A nanobody against a streptococcal PH domain-containing protein

The target, from a PH domain-containing protein of Streptococcus, has this sequence: MKEQLKLAPKENQPVRKHRTVFTSTKGLIRKQKWVVLDIDEYGMTYRSKPGYKGEMFSSMYIVLQEIKIDERSFTLTIKKNDHEVYVIDLKKLDGDLWSNFQIIKEKITSFAGNKLRN

The starting nanobody has this one: DVQLVESGGGLVQPGGSLRLSCAASGFTFSNYSMGWFRQAPGKEREFIGAISRRGNRTFYAVSEWGRFTISRDNSKNTLYLQMNSLRPEDTAVYYCAAFLINRGTGEAKEEYWGQGTLVTVSS

Numbering is sequential along each chain and follows no antibody scheme. All structures and outcomes here are computed predictions, with no affinity measurements behind them.

The site spans strands, helices and connecting loops. In the binder's CDR2, F59 lies across target Y42 to M44 and S58 to M60, while R57 forms salt bridges with target D38 and D40. Binder S33 and A50 meet target M60, and framework side chains cover target M56, S59, V63 and K80. CDR3 reaches target I62, F111 and N114. Each candidate is made from, and compared with, the best design so far, called the incumbent.

The first candidate carries N31R, at a CDR1 position with no steady target contact. The replacement is predicted to stabilize the complex and is carried forward. The arginine finds no lasting partner either, while binder F47 loses contact with target K80 and binder R57 loses a hydrogen bond to target T45. These contacts do not explain the gain.

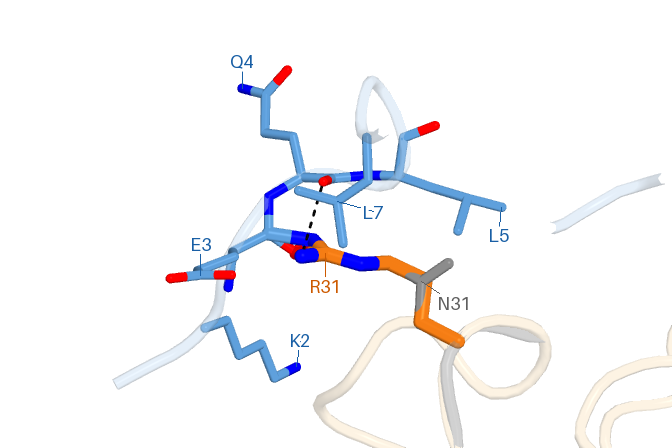
N31R is shown with target K2 to L5 and L7, the old side chain gray, the new one orange and target residues blue. Each close-up shows one of several predicted models, with close polar atoms joined by dashes; the text goes by what most predictions agree on, which may be fewer bonds.

G26Q+I101Y changes a CDR1 glycine without target contacts and a CDR3 isoleucine resting on target I62. Predicted stability is about the same, so the incumbent stays. Y101 keeps that contact and hydrogen-bonds to the backbone of target E41 and F111. The new bonds may only repay the cost of stripping water from the polar groups.

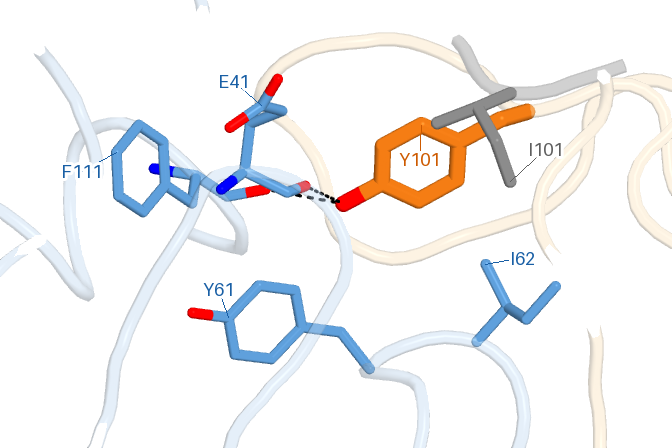
I101Y is shown with target E41, Y61, I62 and F111.

In CDR3, G104I+K109Y replaces a glycine that grazes target T109 to G113 and a lysine with no target partner. The pair is predicted to destabilize the complex greatly. I104 only brushes target S110 and F111, Y109 remains unengaged, the pose shifts, and binder T105 loses its hold on target N114. A branched side chain may not fit at 104, although neither replacement is isolated.

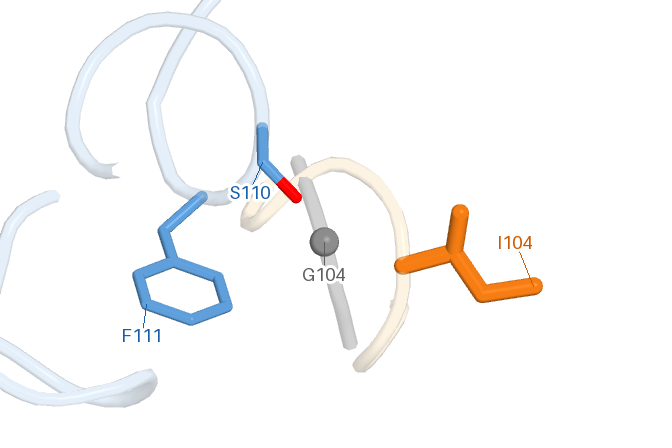
G104I is shown with target S110 and F111.

A50W replaces the CDR2 alanine whose methyl group meets target M60. A large destabilization is predicted, and the binder can no longer be placed reliably. The space beside the methionine is probably too small for an indole ring.

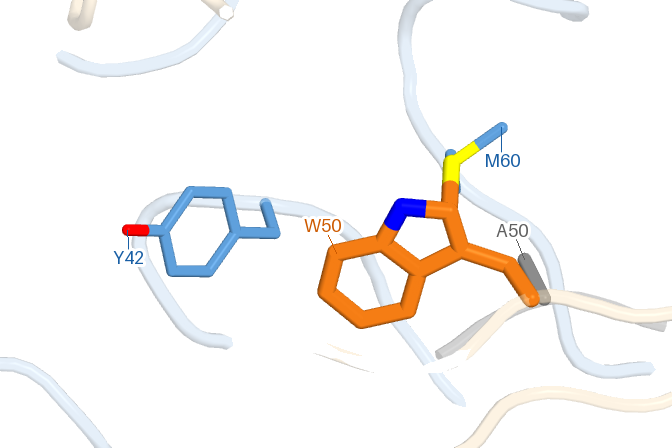
A50W is shown with target Y42 and M60.

N56D puts a negative charge on a CDR2 residue that just reaches target P14. Predicted to stabilize the complex, it joins N31R in the incumbent. D56 has no steady target contact, but binder G106 recovers a backbone hydrogen bond with target I62 seen in the starting design. The benefit may therefore be indirect.

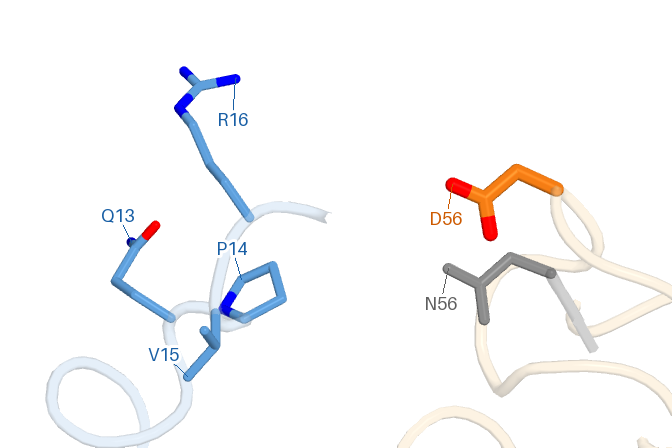
N56D is shown with target Q13 to R16.

S52T adds a methyl group to the CDR2 serine lying against target Y42. This is predicted to destabilize the complex. T52 still meets the ring, but binder R57 no longer does, and binder G104 and G106 lose the incumbent's backbone hydrogen bonds with target G113 and I62, respectively. Even a little extra bulk seems to disturb the fit.

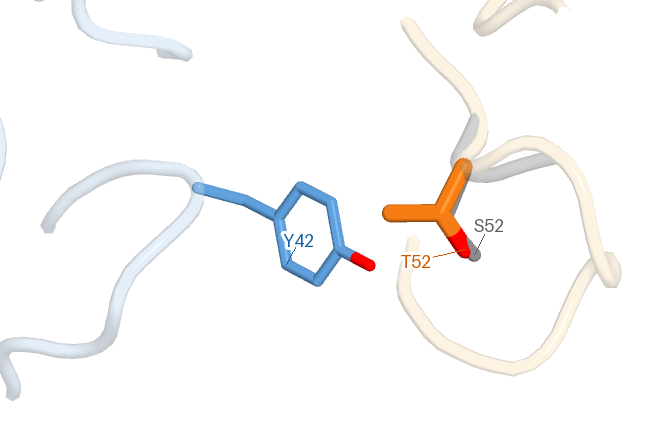
S52T is shown with target Y42.

R31G+I101V removes the unengaged CDR1 arginine and shortens the isoleucine on target I62. Together they are predicted to destabilize the complex. G31 has no target partner and V101 still touches target I62, but the pose shifts. Losing the previously helpful arginine, loosening CDR1 or thinning a nonpolar contact could each contribute.

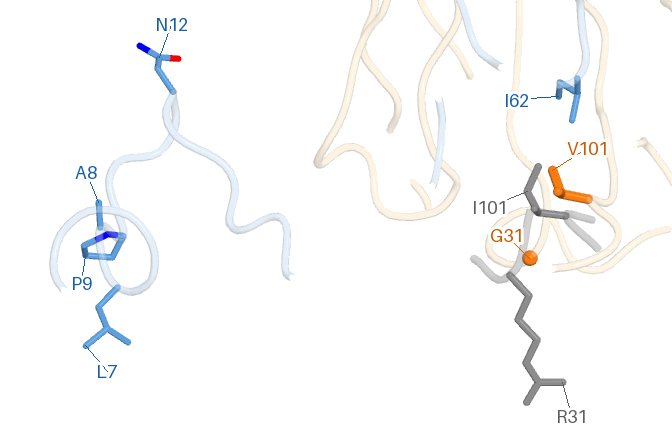
R31G+I101V is shown with target L7, A8, P9, N12 and I62.

E107P replaces the CDR3 glutamate that lies against target N114. The prediction is a strongly destabilized complex. Proline keeps no steady contact, the binder moves, and its G104 and T105 lose their backbone hydrogen bonds with target G113 and N114. Proline restricts backbone geometry and may prevent the loop shape that this pairing needs.

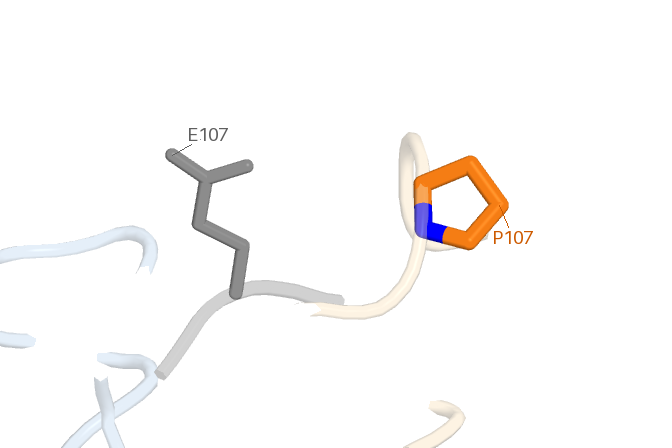
E107P is shown with no target residue near enough to draw.

R54S+R103I removes arginines from CDR2 and CDR3, neither in steady contact with the target. Predicted stability hardly changes, and the incumbent stands. The new side chains are equally unengaged, suggesting that these charges matter little to recognition.

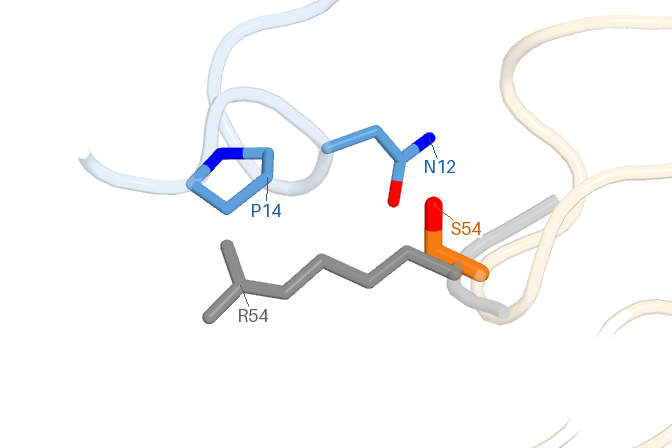
R54S is shown with target N12 and P14.

R53M+E110I alters a CDR2 arginine that grazes target Y42 and a CDR3 glutamate with no lasting target contact. This candidate is predicted to destabilize the complex severely. No reliable pose emerges, so contacts cannot show which replacement is responsible.

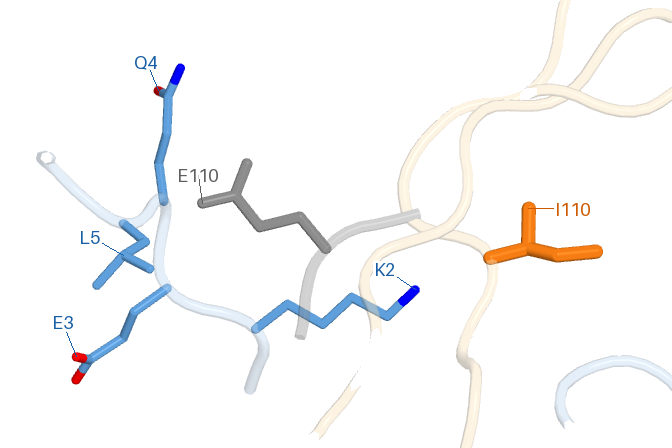
E110I is laid onto the earlier pose, with target K2 to L5.

F27S+R53M repeats the replacement beside target Y42, now with a change to a CDR1 phenylalanine that lacks target contacts. The complex is predicted to be about as stable as before, and neither replacement is kept. M53 brushes the tyrosine as arginine did, and S27 finds no partner. Methionine thus appears tolerable, which points to E110I as the likelier cause of the preceding loss.

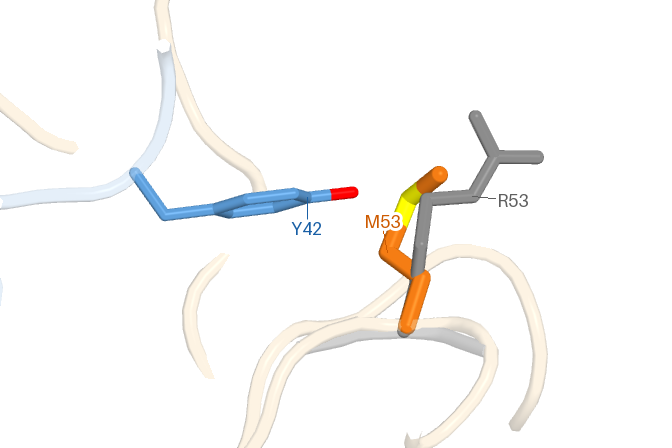
R53M is shown with target Y42.

E110T changes the unengaged CDR3 glutamate alone. It is predicted to destabilize the complex greatly. T110 has no steady target contact either, yet the pose shifts and binder G104 and T105 lose their backbone hydrogen bonds. Binder R57 leaves target Y42 and gains a salt bridge and hydrogen bond with target D38, but nears the like charge of target R19. The glutamate may support the shape of CDR3, a role that target contacts would not reveal.

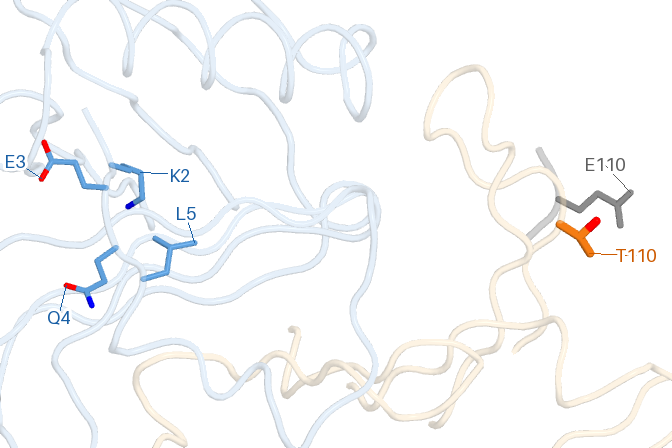
E110T is shown with target K2 to L5.

G104M+T105I replaces the CDR3 residues whose backbones pair with target G113 and N114. A large loss of stability is predicted. Both new residues merely skim target S110, and binder G106 loses its hydrogen bond with target I62. As with the candidate containing G104I, a side chain at 104 may block the close approach of the backbones, though T105I could share the blame.

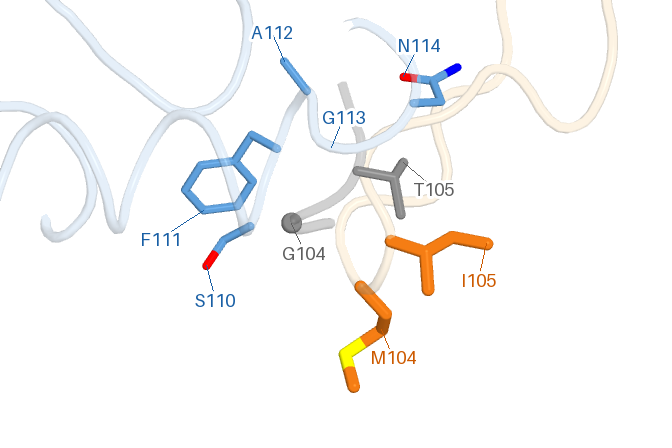
G104M+T105I is shown with target S110 to N114.

R103L puts leucine in place of a CDR3 arginine with no target partner. The predicted effect is roughly neutral, leaving the incumbent in place. L103 makes only glancing contact with target E41. Like the earlier isoleucine, it suggests a tolerant position, despite its sensitive neighbors.

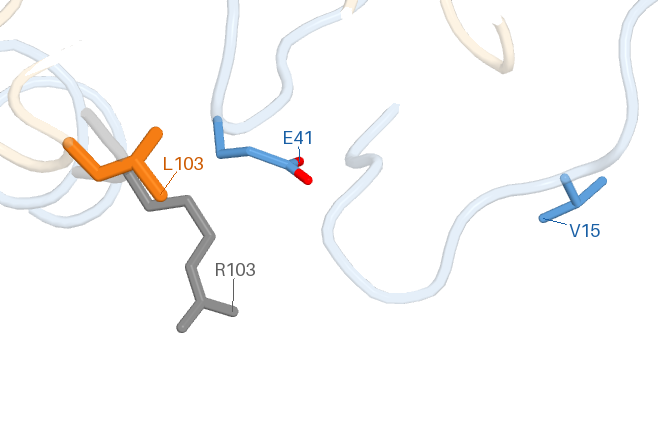
R103L is shown with target V15 and E41.

S52L returns to the serine against target Y42. Leucine is predicted to destabilize the complex. It keeps the ring contact, and binder F99 and I101 gain contacts with target M60 and Y42, respectively. However, binder S33 leaves target M60, and binder R57 no longer rests on target D40 and Y42. Like threonine, leucine seems to crowd the arginine away from the ring.

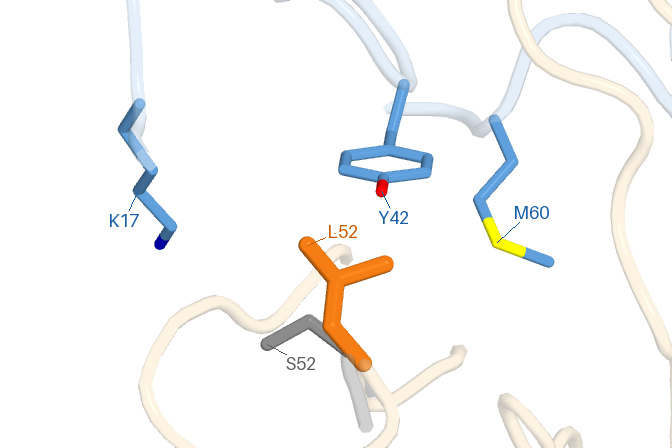
S52L is shown with target K17, Y42 and M60.

F59Y adds a hydroxyl to the CDR2 ring covering target Y42 to M44 and S58 to M60. The change is predicted to destabilize the complex. Y59 hydrogen-bonds to target D40 but loses target M44, and binder R57 parts from target Y42. The new bond apparently cannot compensate for the disturbed packing.

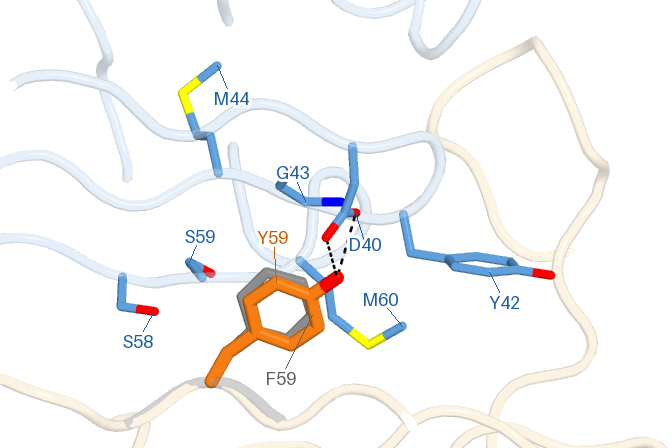
F59Y is shown with target D40, Y42 to M44 and S58 to M60.

S33A+R53P changes the CDR1 serine on target M60 and the CDR2 arginine at the edge of target Y42. The pair is predicted to stabilize the complex, and both enter the incumbent. A33 keeps the methionine contact, while P53 settles against the tyrosine. Alanine may better suit a nonpolar neighbor, and proline often stacks well on aromatic rings, but their contributions cannot be separated.

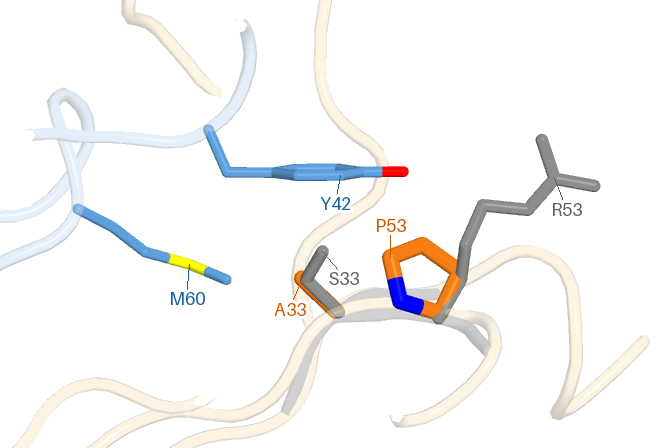
S33A+R53P is shown with target Y42 and M60.

G55Y places a ring on a CDR2 glycine with no steady target contact. Predicted stability stays about level, and the replacement is not kept. Y55 lies against target R16, E41 and Y42 and hydrogen-bonds to the backbone of target K17. Binder R57 gains contacts with target R16, D38 and G43, while binder F47 loses target K80, which it touches in the incumbent. Giving up glycine's backbone freedom may offset the larger interface.

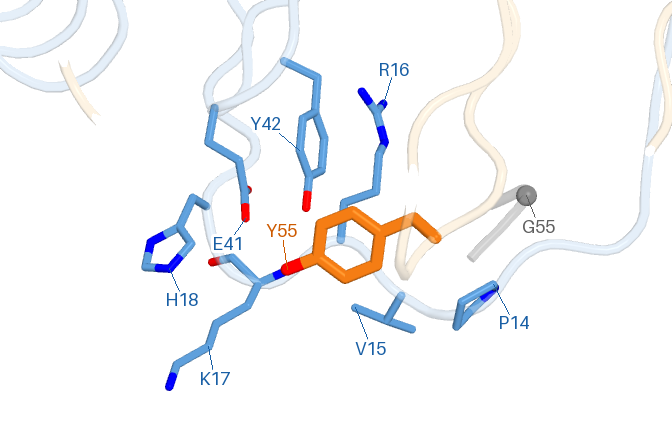
G55Y is shown with target P14 to H18, E41 and Y42.

The best design overall carries N31R+S33A+R53P+N56D and is predicted to form a far more stable complex than the starting nanobody, with a confidently modelled interface. Its sequence is: DVQLVESGGGLVQPGGSLRLSCAASGFTFSRYAMGWFRQAPGKEREFIGAISPRGDRTFYAVSEWGRFTISRDNSKNTLYLQMNSLRPEDTAVYYCAAFLINRGTGEAKEEYWGQGTLVTVSS

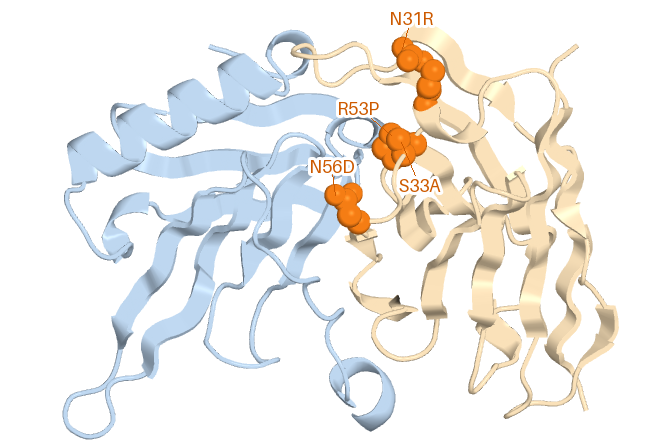
The whole final complex is shown with the target pale blue, the binder pale orange and side chains that differ from the start as orange spheres.

Against this target, the predictions favor a snug, largely nonpolar fit around target Y42 and M60. On the binder, that means phenylalanine at 59, small side chains at 50 and 52, and alanine at 33 together with proline at 53. Binder R57 should remain against target Y42 while forming its salt bridge with target D40. Hydrophobic binder residues F47, V62, W65 and F99 cover the adjoining surface, including target M56, I62 and V63, although no candidate tests them.

In CDR3, the predictions favor backbone pairing of binder G104, T105 and G106 with target G113, N114, I62 and F111, alongside binder E107 on target N114. Binder R31, D56 and E110 are also favored despite lacking steady target contacts. The changes to avoid are added bulk at binder 50 or 52, a hydroxyl at 59, large side chains around 104 and 105, proline at 107 and loss of the glutamate at 110.